# Side-chain replacements in a nanobody against a BrnT family toxin

The target is a bacterial BrnT family toxin: MDFDFIWDDEKYQRVVADHAVRFYEVVSAFDDPNGYETNDPAGHSDRWLWVGQTVQGRILAVVYTEEELPLYRLITAFDAEGRWLDAYHQRQRI

The starting nanobody, numbered sequentially along its chain: EVQLVESGGGLVQPGGSLRLSCAASGFSLGDGYSIGWVRRAPGKGEELVARILPWDGDTYYADSVKGRFTISADISKNTAYLQMNSLRVEDTAVYYCARRGYSEETGRMKLIWGQGTLVTVSS

The predicted pose of the binder on its target:
Amino acid sequence: MDFDFIWDDEKYQRVVADHAVRFYEVVSAFDDPNGYETNDPAGHSDRWLWVGQTVQGRILAVVYTEEELPLYRLITAFDAEGRWLDAYHQRQRI
Amino acid sequence: EVQLVESGGGLVQPGGSLRLSCAASGFSLGDGYSIGWVRRAPGKGEELVARILPWDGDTYYADSVKGRFTISADISKNTAYLQMNSLRVEDTAVYYCARRGYSEETGRMKLIWGQGTLVTVSS
């Protein structure tokens, strides 16, 4: 089953303004076979973080929910930094 | 070939217990992707019941099952489990094990589902 993405327009516009991340970049990052899932950094139990590389090489951290399967609701996205970026690179080398 | 095979469903009385299993093949549960259980009751849509990251053990449960269901994973057996206790009539559904899988043919991530196992809770 293919899954798809939705993004509340107001939230998306804030992400574009704050982080310069476009929807198409998030979609490509989810197709990264070397990406990984982990906990929501804000601690929401119904949200997850995906760390993945876009086709242009940008490594993103994407917060999303699974409450509307088969749709993934996107919450926010930003450049992966710190432990998330380190973990992404360690997965490539191990 | 990536496969998920659910088992352990059946007929049980309210208040009873069942343990569902999801045997994975073609990939390792330790690969950084979550695995979970989605259920579909007759005439209803899909509900995410529980999800686990076997990599670090973090879990999620729907409010409707918290305190009654426990998800777990055994990476060495490549199998995920859903322990269902204190079952109620409203838990009647087909239960599917689901996770992400990458298709080299399409270059896309897909949600991979097994064929499902029926749980019927009835007096």

All structures and binding effects described here are computed, and none has been measured.

## p.Leu111Gly

Leu111, in the binder's CDR3, makes a backbone-to-backbone hydrogen bond with target Met1. Glycine here is predicted to be harmful, so the starting design remains the incumbent. The mutant cannot be placed reliably on the target, perhaps because glycine loosens the backbone making that bond.

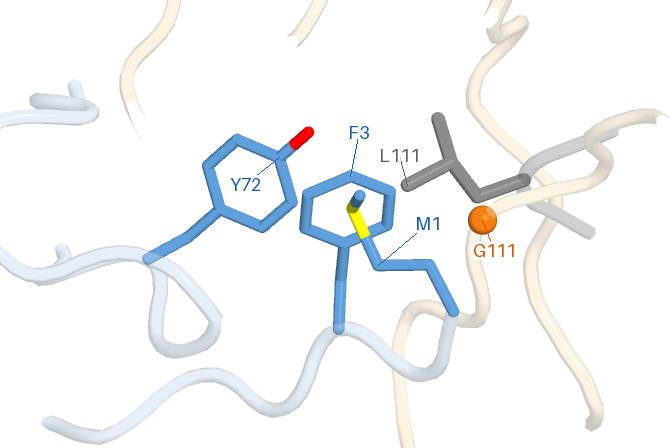
The p.Leu111Gly site, with the old side chain gray, the new residue orange, and target Met1, Phe3 and Tyr72 blue. Throughout, dashed lines are the polar contacts of just the one model drawn; only those that persist from model to model count as bonds in the text.

## p.Gly32Lys/p.Tyr33Arg

In CDR1, Gly32 pairs its backbone with that of target Glu37, while Tyr33 hydrogen-bonds to the backbone of target Pro33 and rests against Trp50. The modelled interface improves, and this mutant becomes the incumbent.

Lys32 keeps the pairing and reaches target Arg91. Arg33 retains tyrosine's contacts and adds a bond to the target's Gly35 backbone, although it lies near the like-charged Arg91. Arginine suits backbone carbonyls, but this mutant alone cannot assign the credit.

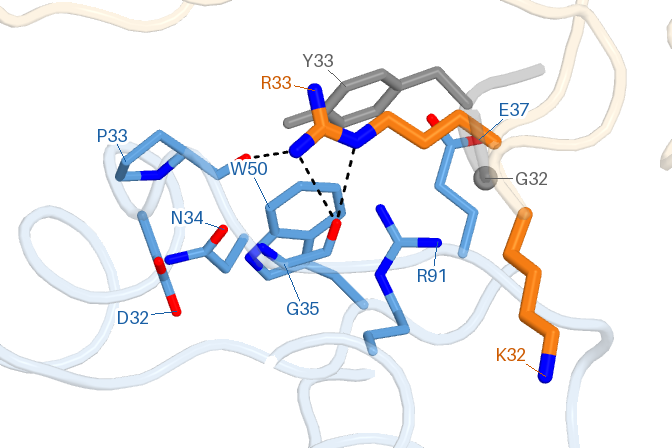
p.Gly32Lys/p.Tyr33Arg with target Pro33, Gly35, Glu37, Trp50 and Arg91.

## p.Lys32Asn/p.Tyr102Ile

Binder Lys32 contacts target Glu37 and Arg91, and Tyr102 in CDR3 lies against target Pro33. Together the replacements are predicted to be harmful, and neither is kept. Ile102 touches target Asp31 and Pro33, but Asn32 loses the backbone bond to Glu37. That loss is a plausible cause, though either replacement could be responsible.

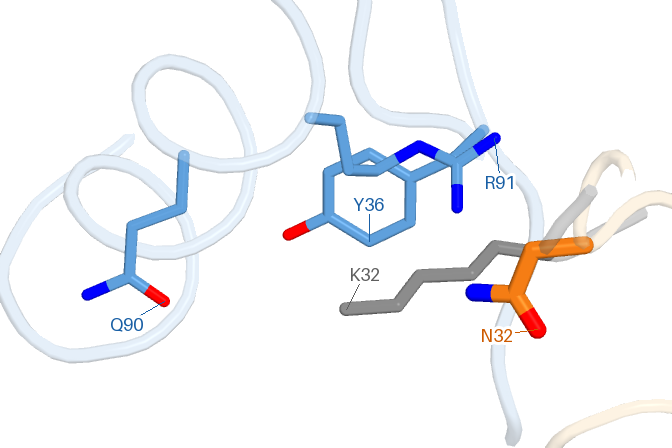
p.Lys32Asn beside target Tyr36, Gln90 and Arg91.

## p.Ser34Ala/p.Arg108Asn

Ser34 in CDR1 hydrogen-bonds to target Glu37, and Arg108 in CDR3 forms a salt bridge with target Asp31. The modelled interface deteriorates, leaving the incumbent in place. No trustworthy arrangement of the complex emerges. Removing a hydroxyl and a positive charge presumably deprives both target carboxylates of partners.

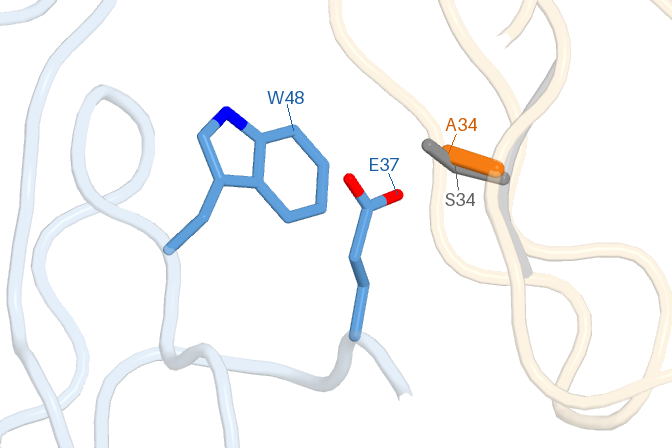
p.Ser34Ala beside target Glu37 and Trp48.

## p.Asp58Ala

Asp58 in CDR2 touches and hydrogen-bonds to target Asn39. Alanine is predicted to be harmless, but brings no gain and is not adopted. It contacts target Trp48, while binder Trp55 gains a bond to the target's Glu37 backbone. The Asn39 bond appears dispensable, or its loss is compensated.

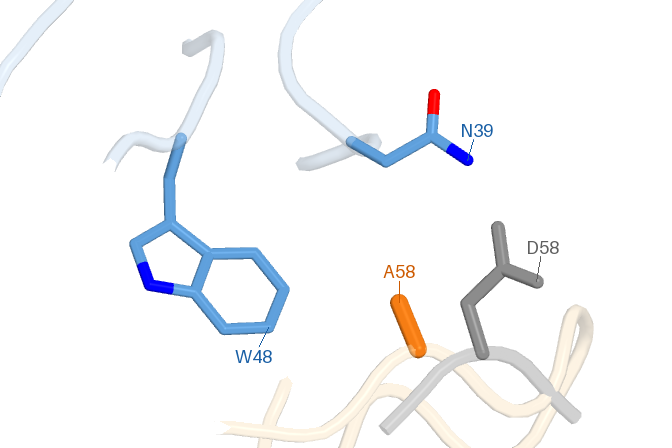
p.Asp58Ala with target Asn39 and Trp48.

## p.Arg108Asn

Binder Arg108, the salt-bridge partner of target Asp31, is now replaced alone. The prediction is harmful, and arginine stays. Again the complex cannot be modelled with confidence. Short, neutral asparagine probably cannot stand in for the charge pair, which could explain the earlier double mutant without implicating Ala34.

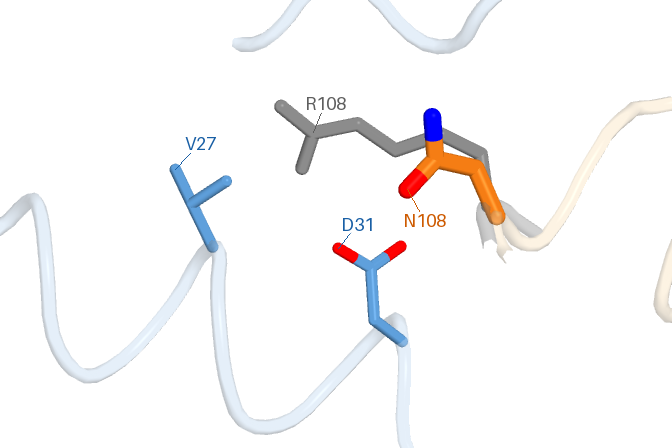
p.Arg108Asn near target Val27 and Asp31.

## p.Tyr102His

Binder Tyr102 rests against target Pro33. With histidine, the modelled interface deteriorates, so tyrosine is retained. His102 nevertheless touches target Asp31 and Pro33 and hydrogen-bonds to the backbones of Phe30 and Asp31. These added contacts do not explain the result.

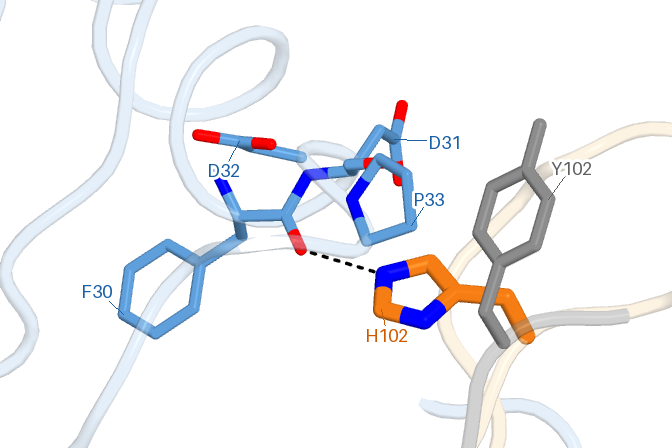
p.Tyr102His with target Phe30, Asp31, Asp32 and Pro33.

## p.Arg33Thr

Binder Arg33 bonds to the target backbone at Pro33 and Gly35 and leans on Trp50. Threonine is predicted to be harmful and is dropped. It loses those contacts and only grazes target Glu37, apparently too short to span a gap that both tyrosine and arginine cross.

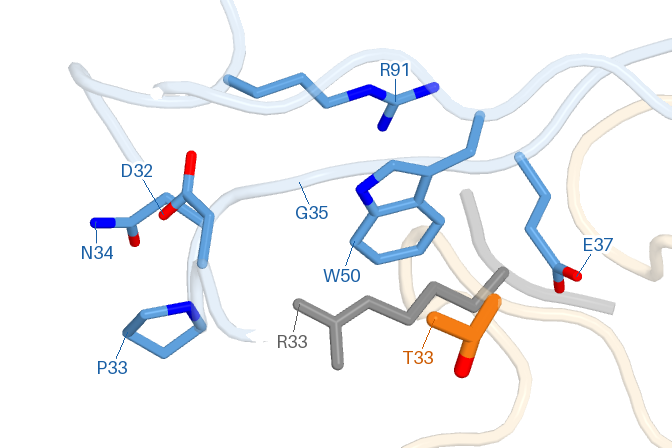
p.Arg33Thr with target Pro33, Gly35, Glu37 and Trp50.

## p.Arg100Lys

Arg100 in CDR3 sits among target Phe3, Tyr64 and Tyr72, hydrogen-bonding to both tyrosines and forming salt bridges with Glu37 and Glu66. Lysine improves the modelled interface and gives a new incumbent.

Lys100 preserves both salt bridges and the Tyr64 bond, and now lies against target Phe30, Trp50 and Tyr72. Its smaller charged tip may fit this aromatic, acidic pocket more comfortably than a broad guanidinium group.

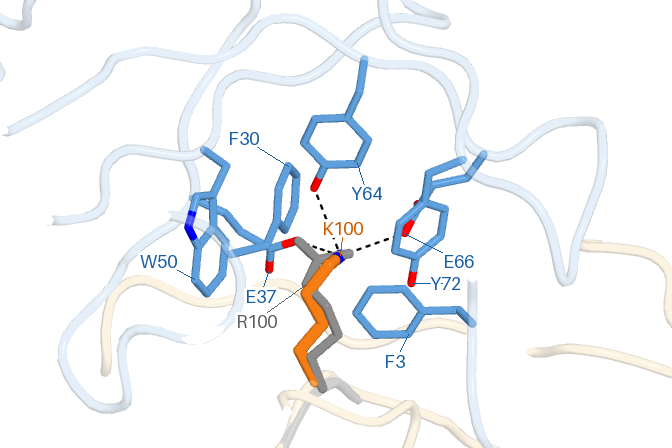
p.Arg100Lys among target Phe30, Glu37, Trp50, Tyr64, Glu66 and Tyr72.

## p.Ser34Thr

Binder Ser34 hydrogen-bonds to target Glu37 through both backbone and side chain. The modelled interface is essentially unchanged by threonine, and serine stays. Thr34 keeps both bonds and adds packing against target Glu37 and Trp48, so its methyl group seems to be accommodated without benefit.

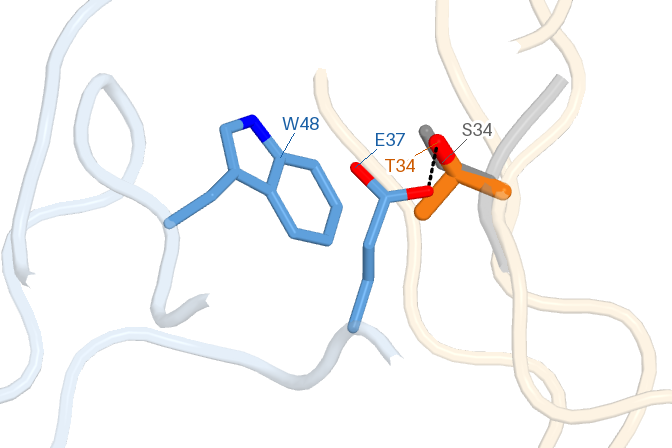
p.Ser34Thr next to target Glu37 and Trp48.

## p.Leu111Tyr

In the incumbent, Leu111 touches target Met1 and pairs with its backbone. Tyrosine is predicted to be harmful and is not carried forward. Yet it keeps those contacts, reaches target Phe3, Leu69 and Tyr72, and hydrogen-bonds to Glu66. The contacts offer no explanation, although accommodating the larger ring might carry a cost.

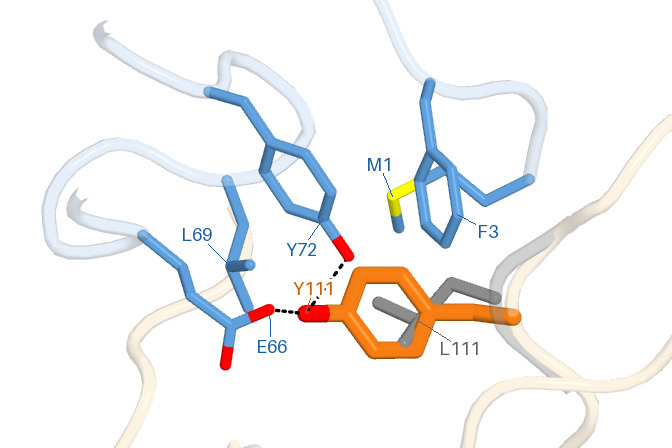
p.Leu111Tyr with target Met1, Phe3, Glu66, Leu69 and Tyr72.

## p.Lys32Gly

Binder Lys32 now lies along target Tyr36 while pairing with the Glu37 backbone. Reverting to glycine is predicted to be harmless, though the incumbent keeps lysine. The backbone bond survives without a side chain, suggesting that Arg33 supplies most of the earlier CDR1 gain.

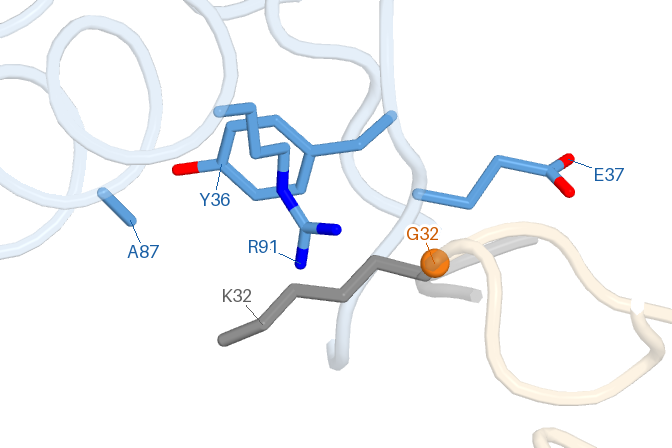
p.Lys32Gly near target Tyr36, Glu37, Ala87 and Arg91.

## p.Lys100Pro

Binder Lys100 bridges target Glu37 and Glu66 and bonds to Tyr64 within the aromatic pocket. The modelled interface deteriorates with proline, and lysine remains. Pro100 touches only target Phe3, and binder Lys110 loses a salt bridge to target Asp2. Lost charge and reach are likely causes, possibly compounded by proline's constrained backbone.

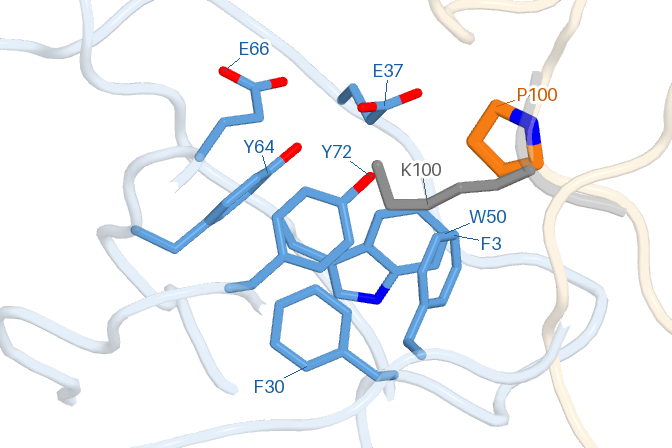
p.Lys100Pro among target Phe3, Glu37, Trp50, Tyr64 and Glu66.

## p.Leu53Thr

Leu53 in CDR2 nestles against target Glu37, Thr38 and Trp48. Threonine makes little predicted difference, and the incumbent stands. Thr53 merely brushes Glu37, but binder Trp55 gains contacts with target Tyr36 and the Glu37 backbone, and binder Lys32 bonds to the target's Ala87 backbone. These adjustments may offset the lost packing.

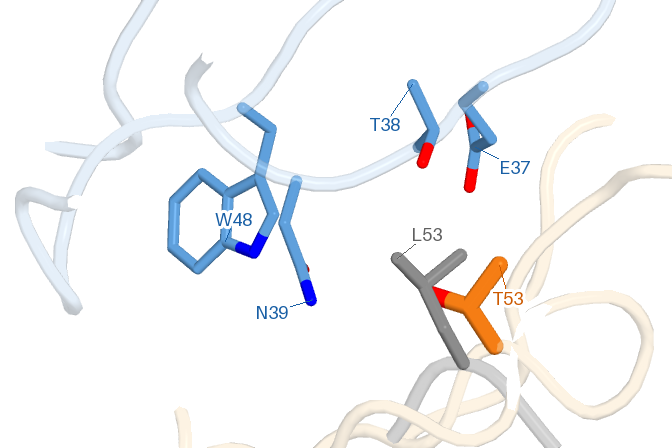
p.Leu53Thr with target Glu37, Thr38, Asn39 and Trp48.

## p.Asp56Thr

Asp56 in CDR2 has only glancing contact with target Thr38 and Asn39. The replacement is predicted to be helpful and joins the incumbent.

Thr56 itself scarcely meets Thr38, and binder Asp58 loses its bond to target Asn39. However, neighbouring Trp55 settles against target Tyr36 and Thr38 and bonds to the Glu37 backbone. Similar Trp55 contacts appear in mutants with no net gain, so removing a negative charge near an acidic target may also matter.

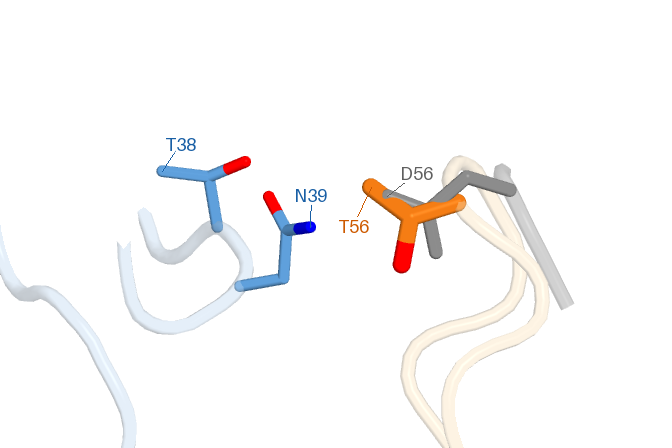
p.Asp56Thr beside target Thr38 and Asn39.

## p.Arg51Lys

Arg51 in CDR2 forms salt bridges with target Glu37 and Glu66, touches Trp48 and hydrogen-bonds to Tyr64. With lysine the modelled interface improves, and the mutant takes over as incumbent. Lys51 keeps the bridges and packing but gives up the Tyr64 bond. No new contact explains the gain, though a compact cation may share these glutamates more easily with binder Lys100.

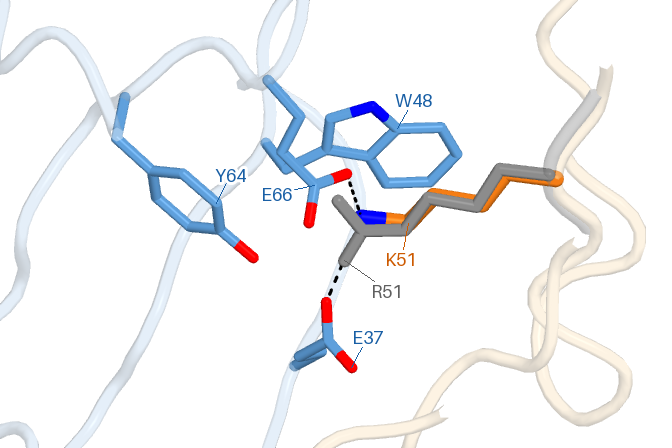
p.Arg51Lys with target Glu37, Trp48, Tyr64 and Glu66.

## p.Asp58Phe/p.Lys100Leu

Binder Asp58 touches target Asn39 and Trp48, while binder Lys100 engages target Glu37, Glu66 and the surrounding aromatic rings. This pair is predicted to be harmful and is discarded.

Phe58 adds contact with target Ser45. Leu100 meets target Phe3, Trp50 and Tyr72 but forfeits the salt bridges and the Tyr64 bond. Lost charge is the likelier cause, consistent with the proline mutant, although Phe58 is not tested alone.

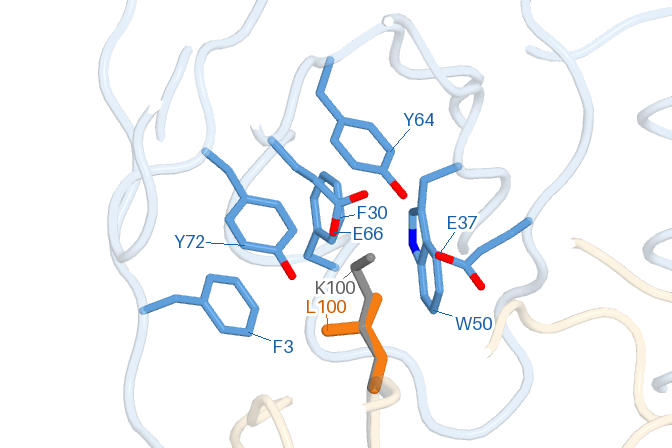
p.Lys100Leu among target Phe3, Glu37, Trp50, Glu66 and Tyr72.

## What the target wants from a binder

The best design carries p.Gly32Lys/p.Tyr33Arg/p.Arg51Lys/p.Asp56Thr/p.Arg100Lys. Its interface is modelled with confidence and is predicted to be far better than the starting one.

Its sequence is: EVQLVESGGGLVQPGGSLRLSCAASGFSLGDKRSIGWVRRAPGKGEELVAKILPWTGDTYYADSVKGRFTISADISKNTAYLQMNSLRVEDTAVYYCARKGYSEETGRMKLIWGQGTLVTVSS

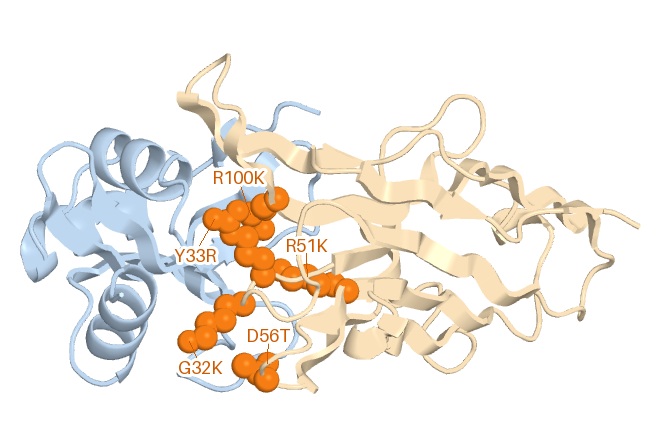
The whole final complex, with the target pale blue, the binder pale orange and side chains differing from the start as orange spheres.

The predictions favor positive charge facing the target's carboxylates. At binder positions 51 and 100, which share target Glu37 and Glu66 amid aromatic rings, lysine is preferred to arginine. Binder Arg108 supplies the partner for target Asp31.

In CDR1, they favor a long hydrogen-bond donor at 33 that reaches the target backbone at Pro33 and Gly35. Binder position 32 pairs with the target's Glu37 backbone as either glycine or lysine, and 34 accepts serine or threonine. In CDR2, neutral threonine is preferred to aspartate at 56, while 53 and 58 tolerate smaller residues. In CDR3, Tyr102 against target Pro33 and Leu111 against target Met1 fare better than the alternatives tried.

The models argue against removing the charge at binder positions 100 or 108, shortening 33, or making 111 much smaller or larger. They also caution against judging a replacement by its added contacts, since His102 and Tyr111 both touch more of the target and are still predicted to be harmful.